Side-chain swaps in an antibody Fv against an archaeal acylphosphatase

The target is an archaeal acylphosphatase: MVSKKIIVSGRVQGVFYRRFVYNYAIKLGLKGYVKNLVNGDVEIVVQGETSKINELIKECRKGPNGAYVENIELSEFEEKVFASFEIRY

The starting Fv, with its heavy (H:) and light (L:) chains each numbered sequentially, is: VH: EVQLVESGGGLVQPGGSLRLSCAASGFTDGISRDHWVRQAPGKGLEWVARISFDFGSPRYADSVKGRFTISADTSKNTAYLQMNSLRAEDTAVYYCARLVFGSDPKDPRKDYWGQGTLVTVSS VL: DIQMTQSPSSLSASVGDRVTITCRASQDIDPVLPDFVAWYQQKPGKAPKLLIYWVDNLESGVPSRFSGSGSGTDFTLTISSLQPEDFATYYCQQNYNGKYTFGQGTKVEIK

Co-folded model of the target and the binder:
């Protein structure tokens, strides 16, 4: 069980990016959340199997139509265990 | 039509300071990033700093962190690079670039570059 | 830190030739992070011009003779039929984990 924090920058708000992430995270059996940050970035916190987290990160580059991902920053995340994956507001 | 014009370059002694400006004219549609990229005489390109024009969130190359500060003034459609504690190795042409992430799915990013401004750091 | 090394550093070619320029990361670009590779063209005394972003996406207005490919640590810019106006220096550039790194450049000269 691994936890990662992912910060995605670019044109990533107002383009259904959180729904895109949510759909993939559910498909991959991952837990955590995705939310928009005040600074225009998207924050993703994700827990699960390393290979599945890596798959999610690769999909995060693509994003939905209308998005453009400029950069992805990764860091470790040490917090309580999540029971689900959710979109936070 | 977007045009970027850098200004504020010049000759300065080591330890000195300069402030570069990147003034944009014309209309940019969408979210944008302002970058500074420098090129020492006869050398390749080196990224220096970036800021989200609308949101802030600056980023810096390790070589300039703690000495340079990037900022933006949306009311003047202008980005700035404050350069402090200048060293001889900071001598370069400084380009500003604006990366615009538009709403057109066929053309999701556009790069605009200025002409460059020369900064010379020598005693 | 990751360095991007281009090969060759310079080349001479004739109009009509196929030209290939490679760009290699000094170490494996983190296999978990997606590739954000761009290619720029720069002519003497001018600002760089974006040709390709996201490894293989051609910027609007760039001739189709330019193409990009690659993954992992190795990336390639190809000019399928070199034209006189392609005489320039070419740079690869990677966005990687909050950093932006250019290769050292490849100078293309026409014989």
């Amino acid at each position: 069980m691994v936890s990662k924090k992912i910060i995605v920058s670019g044109r990533v708000q107002g383009v259904f990016y959180r729904r895109f992430v949510y759909n993939y995270a559910i498909k991959l059996g991952l837990k955590g959340y995705v939310k928009n940050l005040v600074n225009g970035d998207v924050e993703i916190v994700v827990q699960g199997e390393t290979s599945k987290i890596n798959e999610l990160i690769k999909e995060c580059r693509k994003g939905p139509n209308g998005a453009y991902v400029e950069n992805i920053e990764l860091s470790e995340f040490e917090e309580k265990v999540f029971a689900s994956f959710e979109i936070r507001y | 039509e977007v045009q970027l014009v850098e200004s504020g370059g010049g000759l300065v002694q080591p330890g000195g300071s300069l402030r570069l400006s990147c003034a944009a004219s014309g209309f940019t549609d969408g979210i944008s990033r302002d970058h500074w990229v420098r090129q020492a005489p006869g050398k390749g390109l080196e990224w220096v700093a970036r800021i989200s024009f609308d949101f802030g969130s600056p980023r810096y190359a390790d070589s300039v962190k703690g000495r340079f500060t990037i900022s933006a003034d949306t009311s003047k459609n202008t980005a700035y690079l404050q350069m402090n504690s200048l060293r001889a190795e900071d001598t370069a042409v400084y380009y500003c670039a604006r990366l615009v992430f538009g709403s057109d799915p066929k053309d999701p990013r556009k790069d605009y570059w200025g002409q460059g401004t020369l900064v010379t750091v020598s005693s | 830190d990751i360095q991007m090394t281009q090969s060759p550093s310079s080349l001479s070619a004739s109009v009509g030739d196929r030209v290939t320029i490679t760009c290699r990361a000094s170490q494996d670009i983190d296999p978990v992070l997606p590739d954000f590779v761009a290619w720029y063209q720069q002519k003497p005394g001018k600002a760089p011009k974006l040709l390709i972003y996201w490894v293989d996406n051609l910027e609007s207005g760039v001739p189709s003779r330019f193409s990009g490919s690659g993954s992992g640590t190795d990336f390639t810019l190809t000019i399928s039929s070199l034209q006189p106006e392609d005489f320039a220096t070419y740079y690869c550039q990677q966005n990687y984990n909050g950093k932006y790194t250019f290769g050292q450049g490849t100078k293309v000269e026409i014989k």

All structures and effects on binding described here come from computation, not from experiment.

Design 1. The swap H:D107E lengthens an acidic side chain in CDR-H3 that has no lasting contact with the target. It is predicted to be beneficial, and this design becomes the parent, on which further swaps are made. The glutamate also stays clear of the target, so the contacts do not explain the gain.

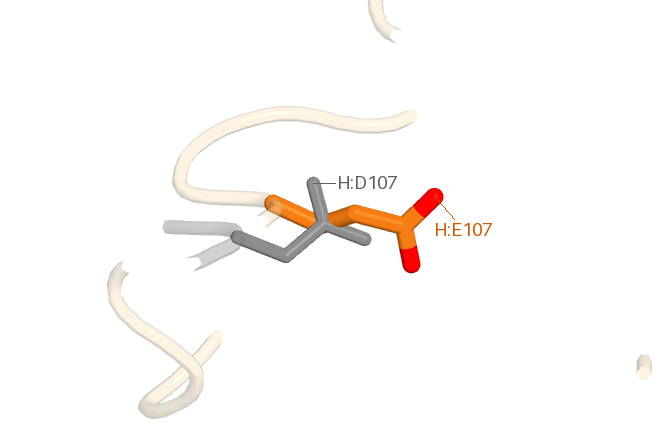
H:D107E, with the old side chain in gray and the new in orange; target residues, blue in close-ups, are too distant to appear here. Here and below, any dashes link polar atoms that lie close in one sampled model; the description keeps to bonds found in a majority of the models.

Design 2. H:I31F replaces a CDR-H1 isoleucine that rests against target R11 (target residues carry no prefix). The swap is predicted to strengthen binding and is kept. The phenylalanine covers G10 as well as R11, and H:F101 gains a backbone hydrogen bond to R11. Glycine leaves the main chain exposed, so this loop probably offers a good seat for a flat ring.

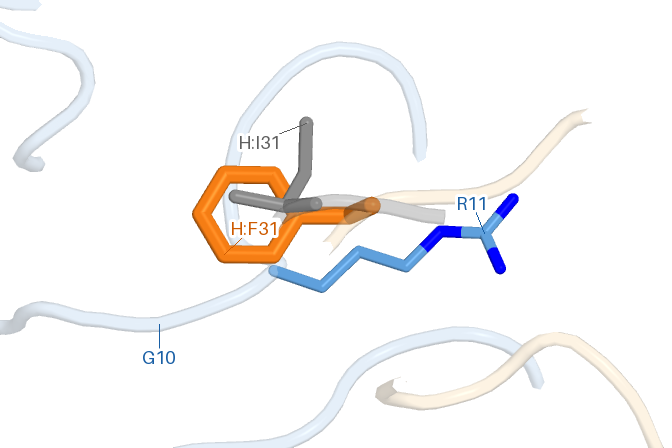
H:I31F beside target G10 and R11.

Design 3. In CDR-H2, H:S57G removes a serine that hydrogen-bonds to the backbone of target N39. This is predicted to destabilize the complex greatly, and the parent stands. Glycine only grazes N39, while L:D35 and L:F36 lose their contacts with R61. The missing hydroxyl and a more flexible loop may together let the whole Fv shift.

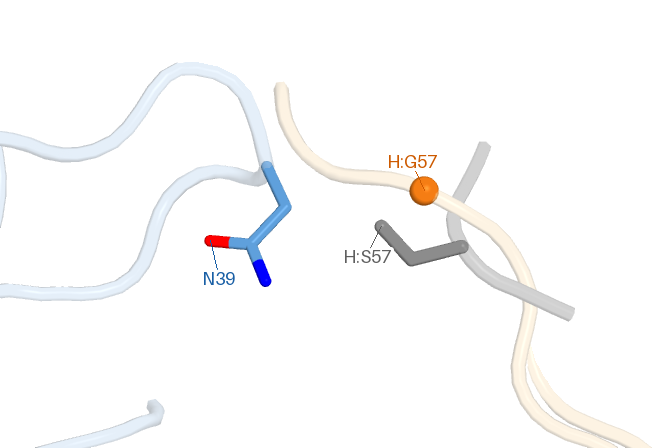
H:S57G beside target N39.

Design 4. H:R109Y puts an aromatic ring in place of a CDR-H3 arginine that lies against target Y68. By the score, the design is far inferior to the parent. Tyrosine still meets Y68, but L:D35 and L:F36 again let go of R61. Contact with Y68 alone appears insufficient, and the reach or charge of arginine may matter.

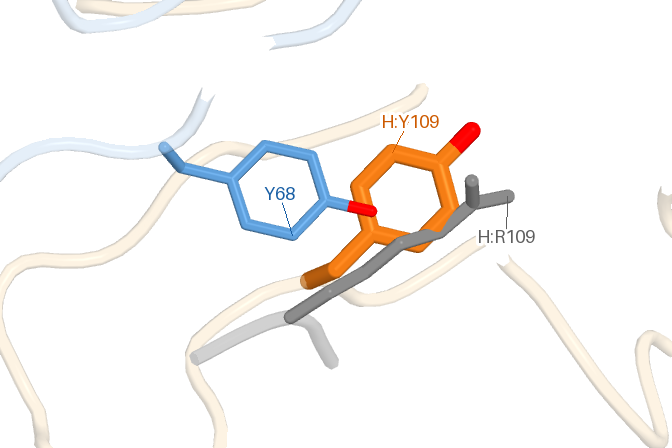
H:R109Y next to target Y68.

Design 5. The CDR-L1 proline exchanged in L:P34F touches target R61 and I72. The swap is predicted to weaken binding and is dropped. Phenylalanine reaches I57, I72 and L74 but leaves R61, while L:V32 loses N54 and L:L33 loses I72 and L74. The large ring seems to displace its neighbors from a hydrophobic patch that they already cover.

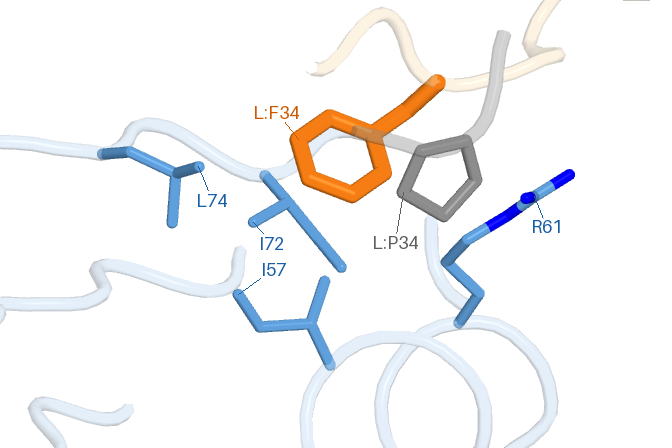
L:P34F among target I57, R61, I72 and L74.

Design 6. H:F55Q substitutes a polar amide for a CDR-H2 ring lying across target N39 and G40. It is predicted to diminish binding sharply, so the phenylalanine stays. Glutamine retains N39 but not G40. New contacts elsewhere, including a salt bridge from H:R33 to D41, accompany the loss of backbone hydrogen bonds from H:F101 to R11 and from L:D35 to R61. As at G10, a flat ring probably suits the surface around a glycine.

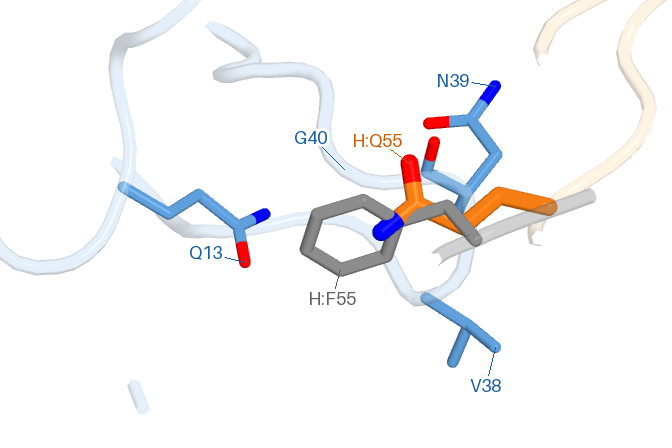
H:F55Q with target Q13, V38, N39 and G40.

Design 7. H:F31M + H:R109N changes both the ring over target G10 and R11 and the arginine against Y68. The pair is predicted to be strongly deleterious and is discarded. Methionine finds no stable contact, whereas asparagine keeps Y68 and hydrogen-bonds to R11. Despite some gains elsewhere, H:F55 leaves G40 and H:F101 loses its backbone bond to R11. Uncovering the glycines is a plausible cost, but the effects of the two swaps cannot be separated.

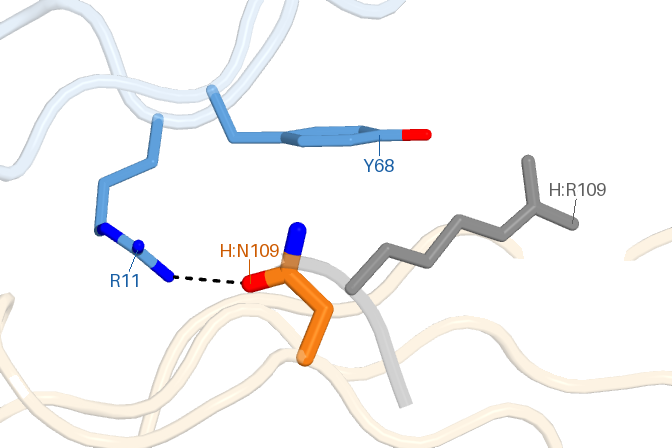
H:R109N, one swap of the pair, with target R11 and Y68.

Design 8. H:G102W adds an indole at a CDR-H3 glycine whose backbone hydrogen-bonds to target R11. The swap is predicted to weaken binding severely, leaving the parent unchanged. The variant cannot be placed reliably on the target, so its contacts are unknown. The position may lack room for tryptophan, or may need a backbone shape that favors glycine.

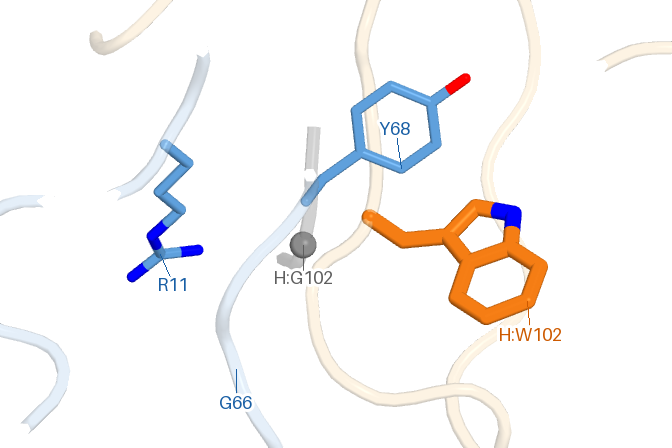
H:G102W, overlaid on the parent's pose, with target R11, G66 and Y68.

Design 9. In CDR-L1, L:L33D gives a negative charge to a position that sits against target I72 and L74. This is predicted to destabilize the complex markedly and is not kept. Aspartate leaves both residues and makes a backbone hydrogen bond to R61. The loop rearranges, with L:V32 meeting I57 and R61, L:P34 losing R61 and I72, and L:D35 losing its bond to R61. A carboxylate is costly to bury against hydrocarbon, which likely drives the shift.

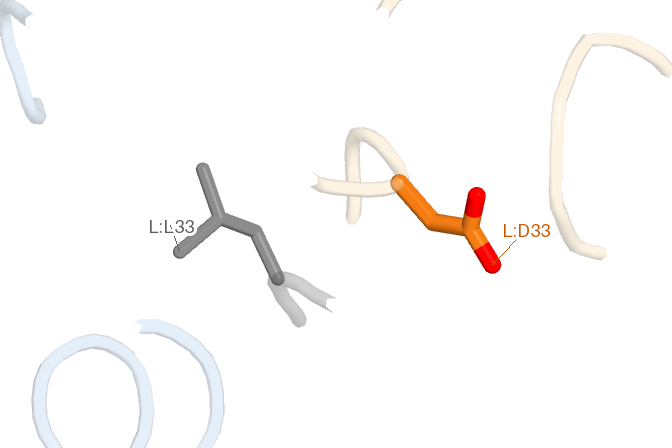
L:L33D, with the parent overlaid on the new pose and no target residue near enough to show.

Design 10. H:P108K replaces a CDR-H3 proline that only brushes target Y68. The change is predicted to be essentially neutral, and the parent is retained. Lysine makes fuller contact with Y68, and L:W54 gains a backbone hydrogen bond to R61. These additions may be offset by the loss of proline's rigidity.

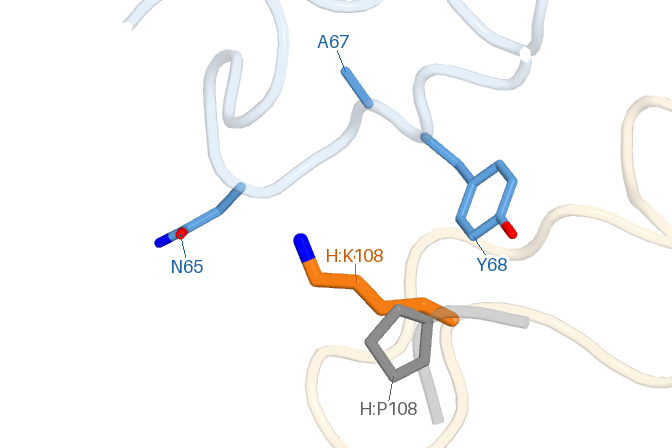
H:P108K near target N65, A67 and Y68.

Design 11. H:R109M + L:D35T alters the arginine against target Y68 and a CDR-L1 aspartate that makes a backbone hydrogen bond to R61. The result is far inferior by the score, and neither swap is kept. No trustworthy model of the complex emerges. Each swap removes a charge from an interface residue, and either or both could be responsible.

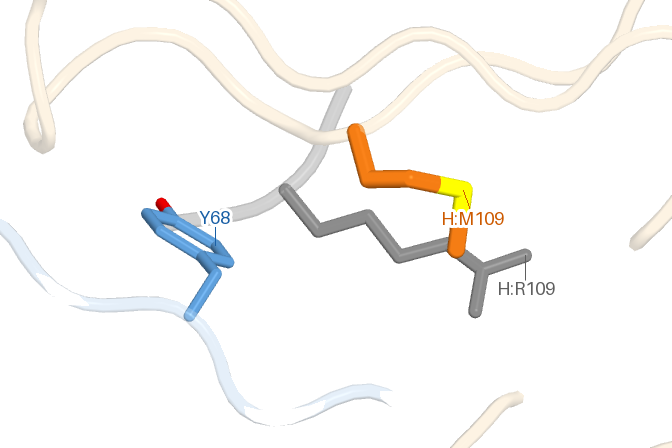
H:R109M, one swap of the pair, beside target Y68.

Design 12. H:S103W + H:P108V changes two CDR-H3 residues in glancing contact with target R11 and Y68, respectively. Together they are predicted to diminish binding greatly, so the parent stands. Tryptophan now presses on R11 and valine on Y68, but H:F101 loses its backbone hydrogen bond to R11. Added bulk or the missing proline may distort the loop, outweighing the closer packing.

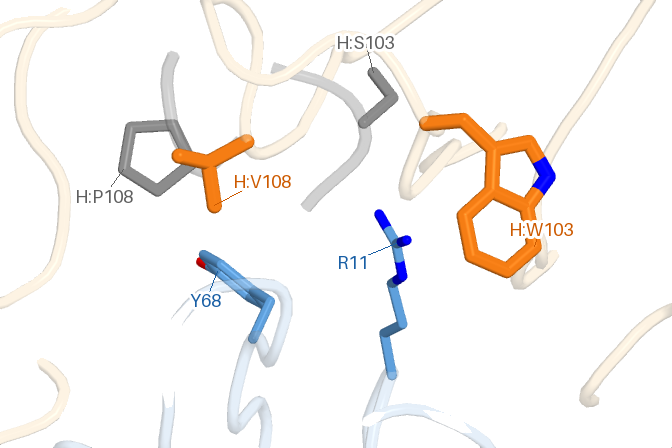
H:S103W + H:P108V with target R11 and Y68.

Design 13. H:R33Y + H:D104S replaces a CDR-H1 arginine that lies against target E70 in a salt bridge, along with a CDR-H3 aspartate that has no persistent target contact. The pair is predicted to boost binding and gives the new parent. Tyrosine contacts G10 and E70 and hydrogen-bonds to the G10 backbone, while serine remains off the target. E70 gains a further hydrogen bond from L:N95 and packing from L:Y100, which may compensate for the salt bridge. The contacts point toward the tyrosine, but neither swap is tested alone, and design 1 suggests that residues off the interface can matter.

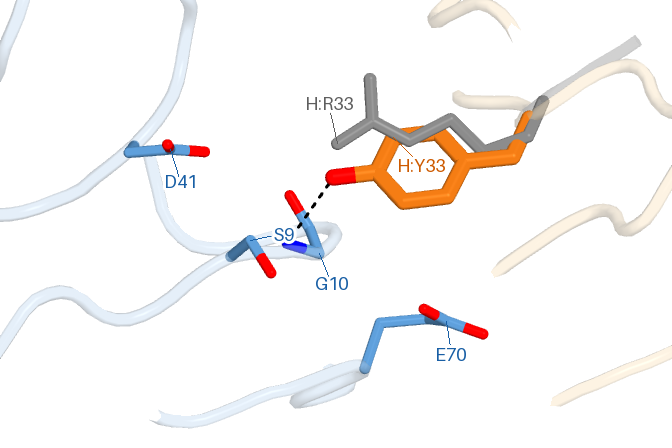
H:R33Y with target S9, G10, D41 and E70.

Design 14. H:Y33F + L:D30E removes the hydroxyl bonded to the target G10 backbone and lengthens a CDR-L1 aspartate that skims L74. The combination is predicted to be deleterious and is set aside. Phenylalanine still covers G10 and E70, without the hydrogen bond, and glutamate remains at the fringe of L74. H:R50 gains a salt bridge to E70, but L:N95 loses a bond to that residue, and H:F101 loses its G10 contact and its backbone bond to R11. The hydroxyl plausibly anchors this region, although the light-chain swap may share in the loss.

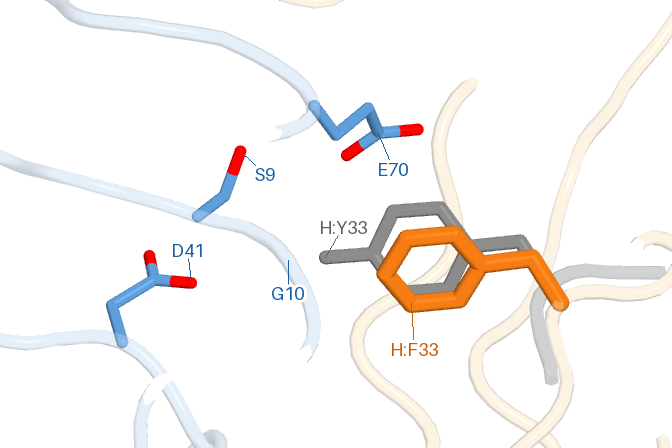
H:Y33F with target S9, G10, D41 and E70.

Design 15. H:D111E extends a CDR-H3 aspartate that makes no regular contact with the target. It is predicted to weaken binding substantially, and the aspartate stays. Glutamate does not engage the target either, yet H:F101 comes away from G10 and E70, while H:S57 gains packing with N39 and L:N95 a hydrogen bond to N71. The effect is presumably indirect, with the base of the loop helping to position H:F101.

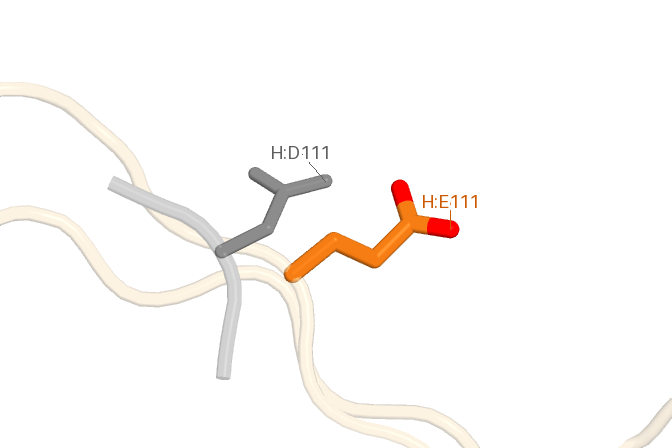
H:D111E, with no target residue near enough to show.

The best design overall is design 13, which carries H:I31F + H:R33Y + H:D104S + H:D107E. It is far superior to the starting Fv by the score, and its interface is predicted with moderate confidence.

Its sequence is: VH: EVQLVESGGGLVQPGGSLRLSCAASGFTDGFSYDHWVRQAPGKGLEWVARISFDFGSPRYADSVKGRFTISADTSKNTAYLQMNSLRAEDTAVYYCARLVFGSSPKEPRKDYWGQGTLVTVSS VL: DIQMTQSPSSLSASVGDRVTITCRASQDIDPVLPDFVAWYQQKPGKAPKLLIYWVDNLESGVPSRFSGSGSGTDFTLTISSLQPEDFATYYCQQNYNGKYTFGQGTKVEIK

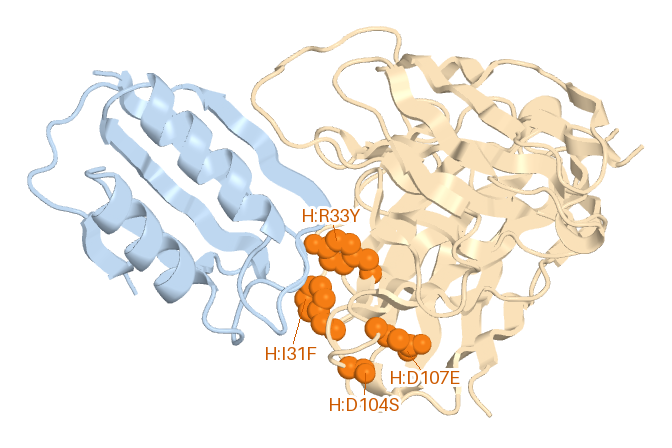
The final complex, with the target in pale blue, the Fv in pale orange and the side chains that differ from the start as orange spheres.

Against this target, the predictions favor aromatic rings over the glycine-containing surfaces: H:F31 and H:F101 at G10 and R11, H:Y33 at G10 and E70, and H:F55 at N39 and G40. Hydrogen bonds involving the main chain accompany this packing, from H:Y33 to G10 and from H:F101 and H:G102 to R11. E70 appears well served by neutral polar partners, L:N95 and L:Y100, without a salt bridge.

At Y68, the models favor arginine at H:109, alongside the rings of L:Y53 and L:W54, which are never varied. The patch formed by I57, R61, I72 and L74 is best matched by the compact nonpolar side chains of L:L33 and L:P34, supported by L:F36 and the backbone bond from L:D35 to R61.

The predictions disfavor a negative charge at L:33, a bulky ring at L:34 or H:102, a polar amide at H:55, removal of the H:S57 side chain and lengthening of H:D111. Because a new contact often comes at the expense of existing ones, each swap is best judged by its modelled effect on the whole interface.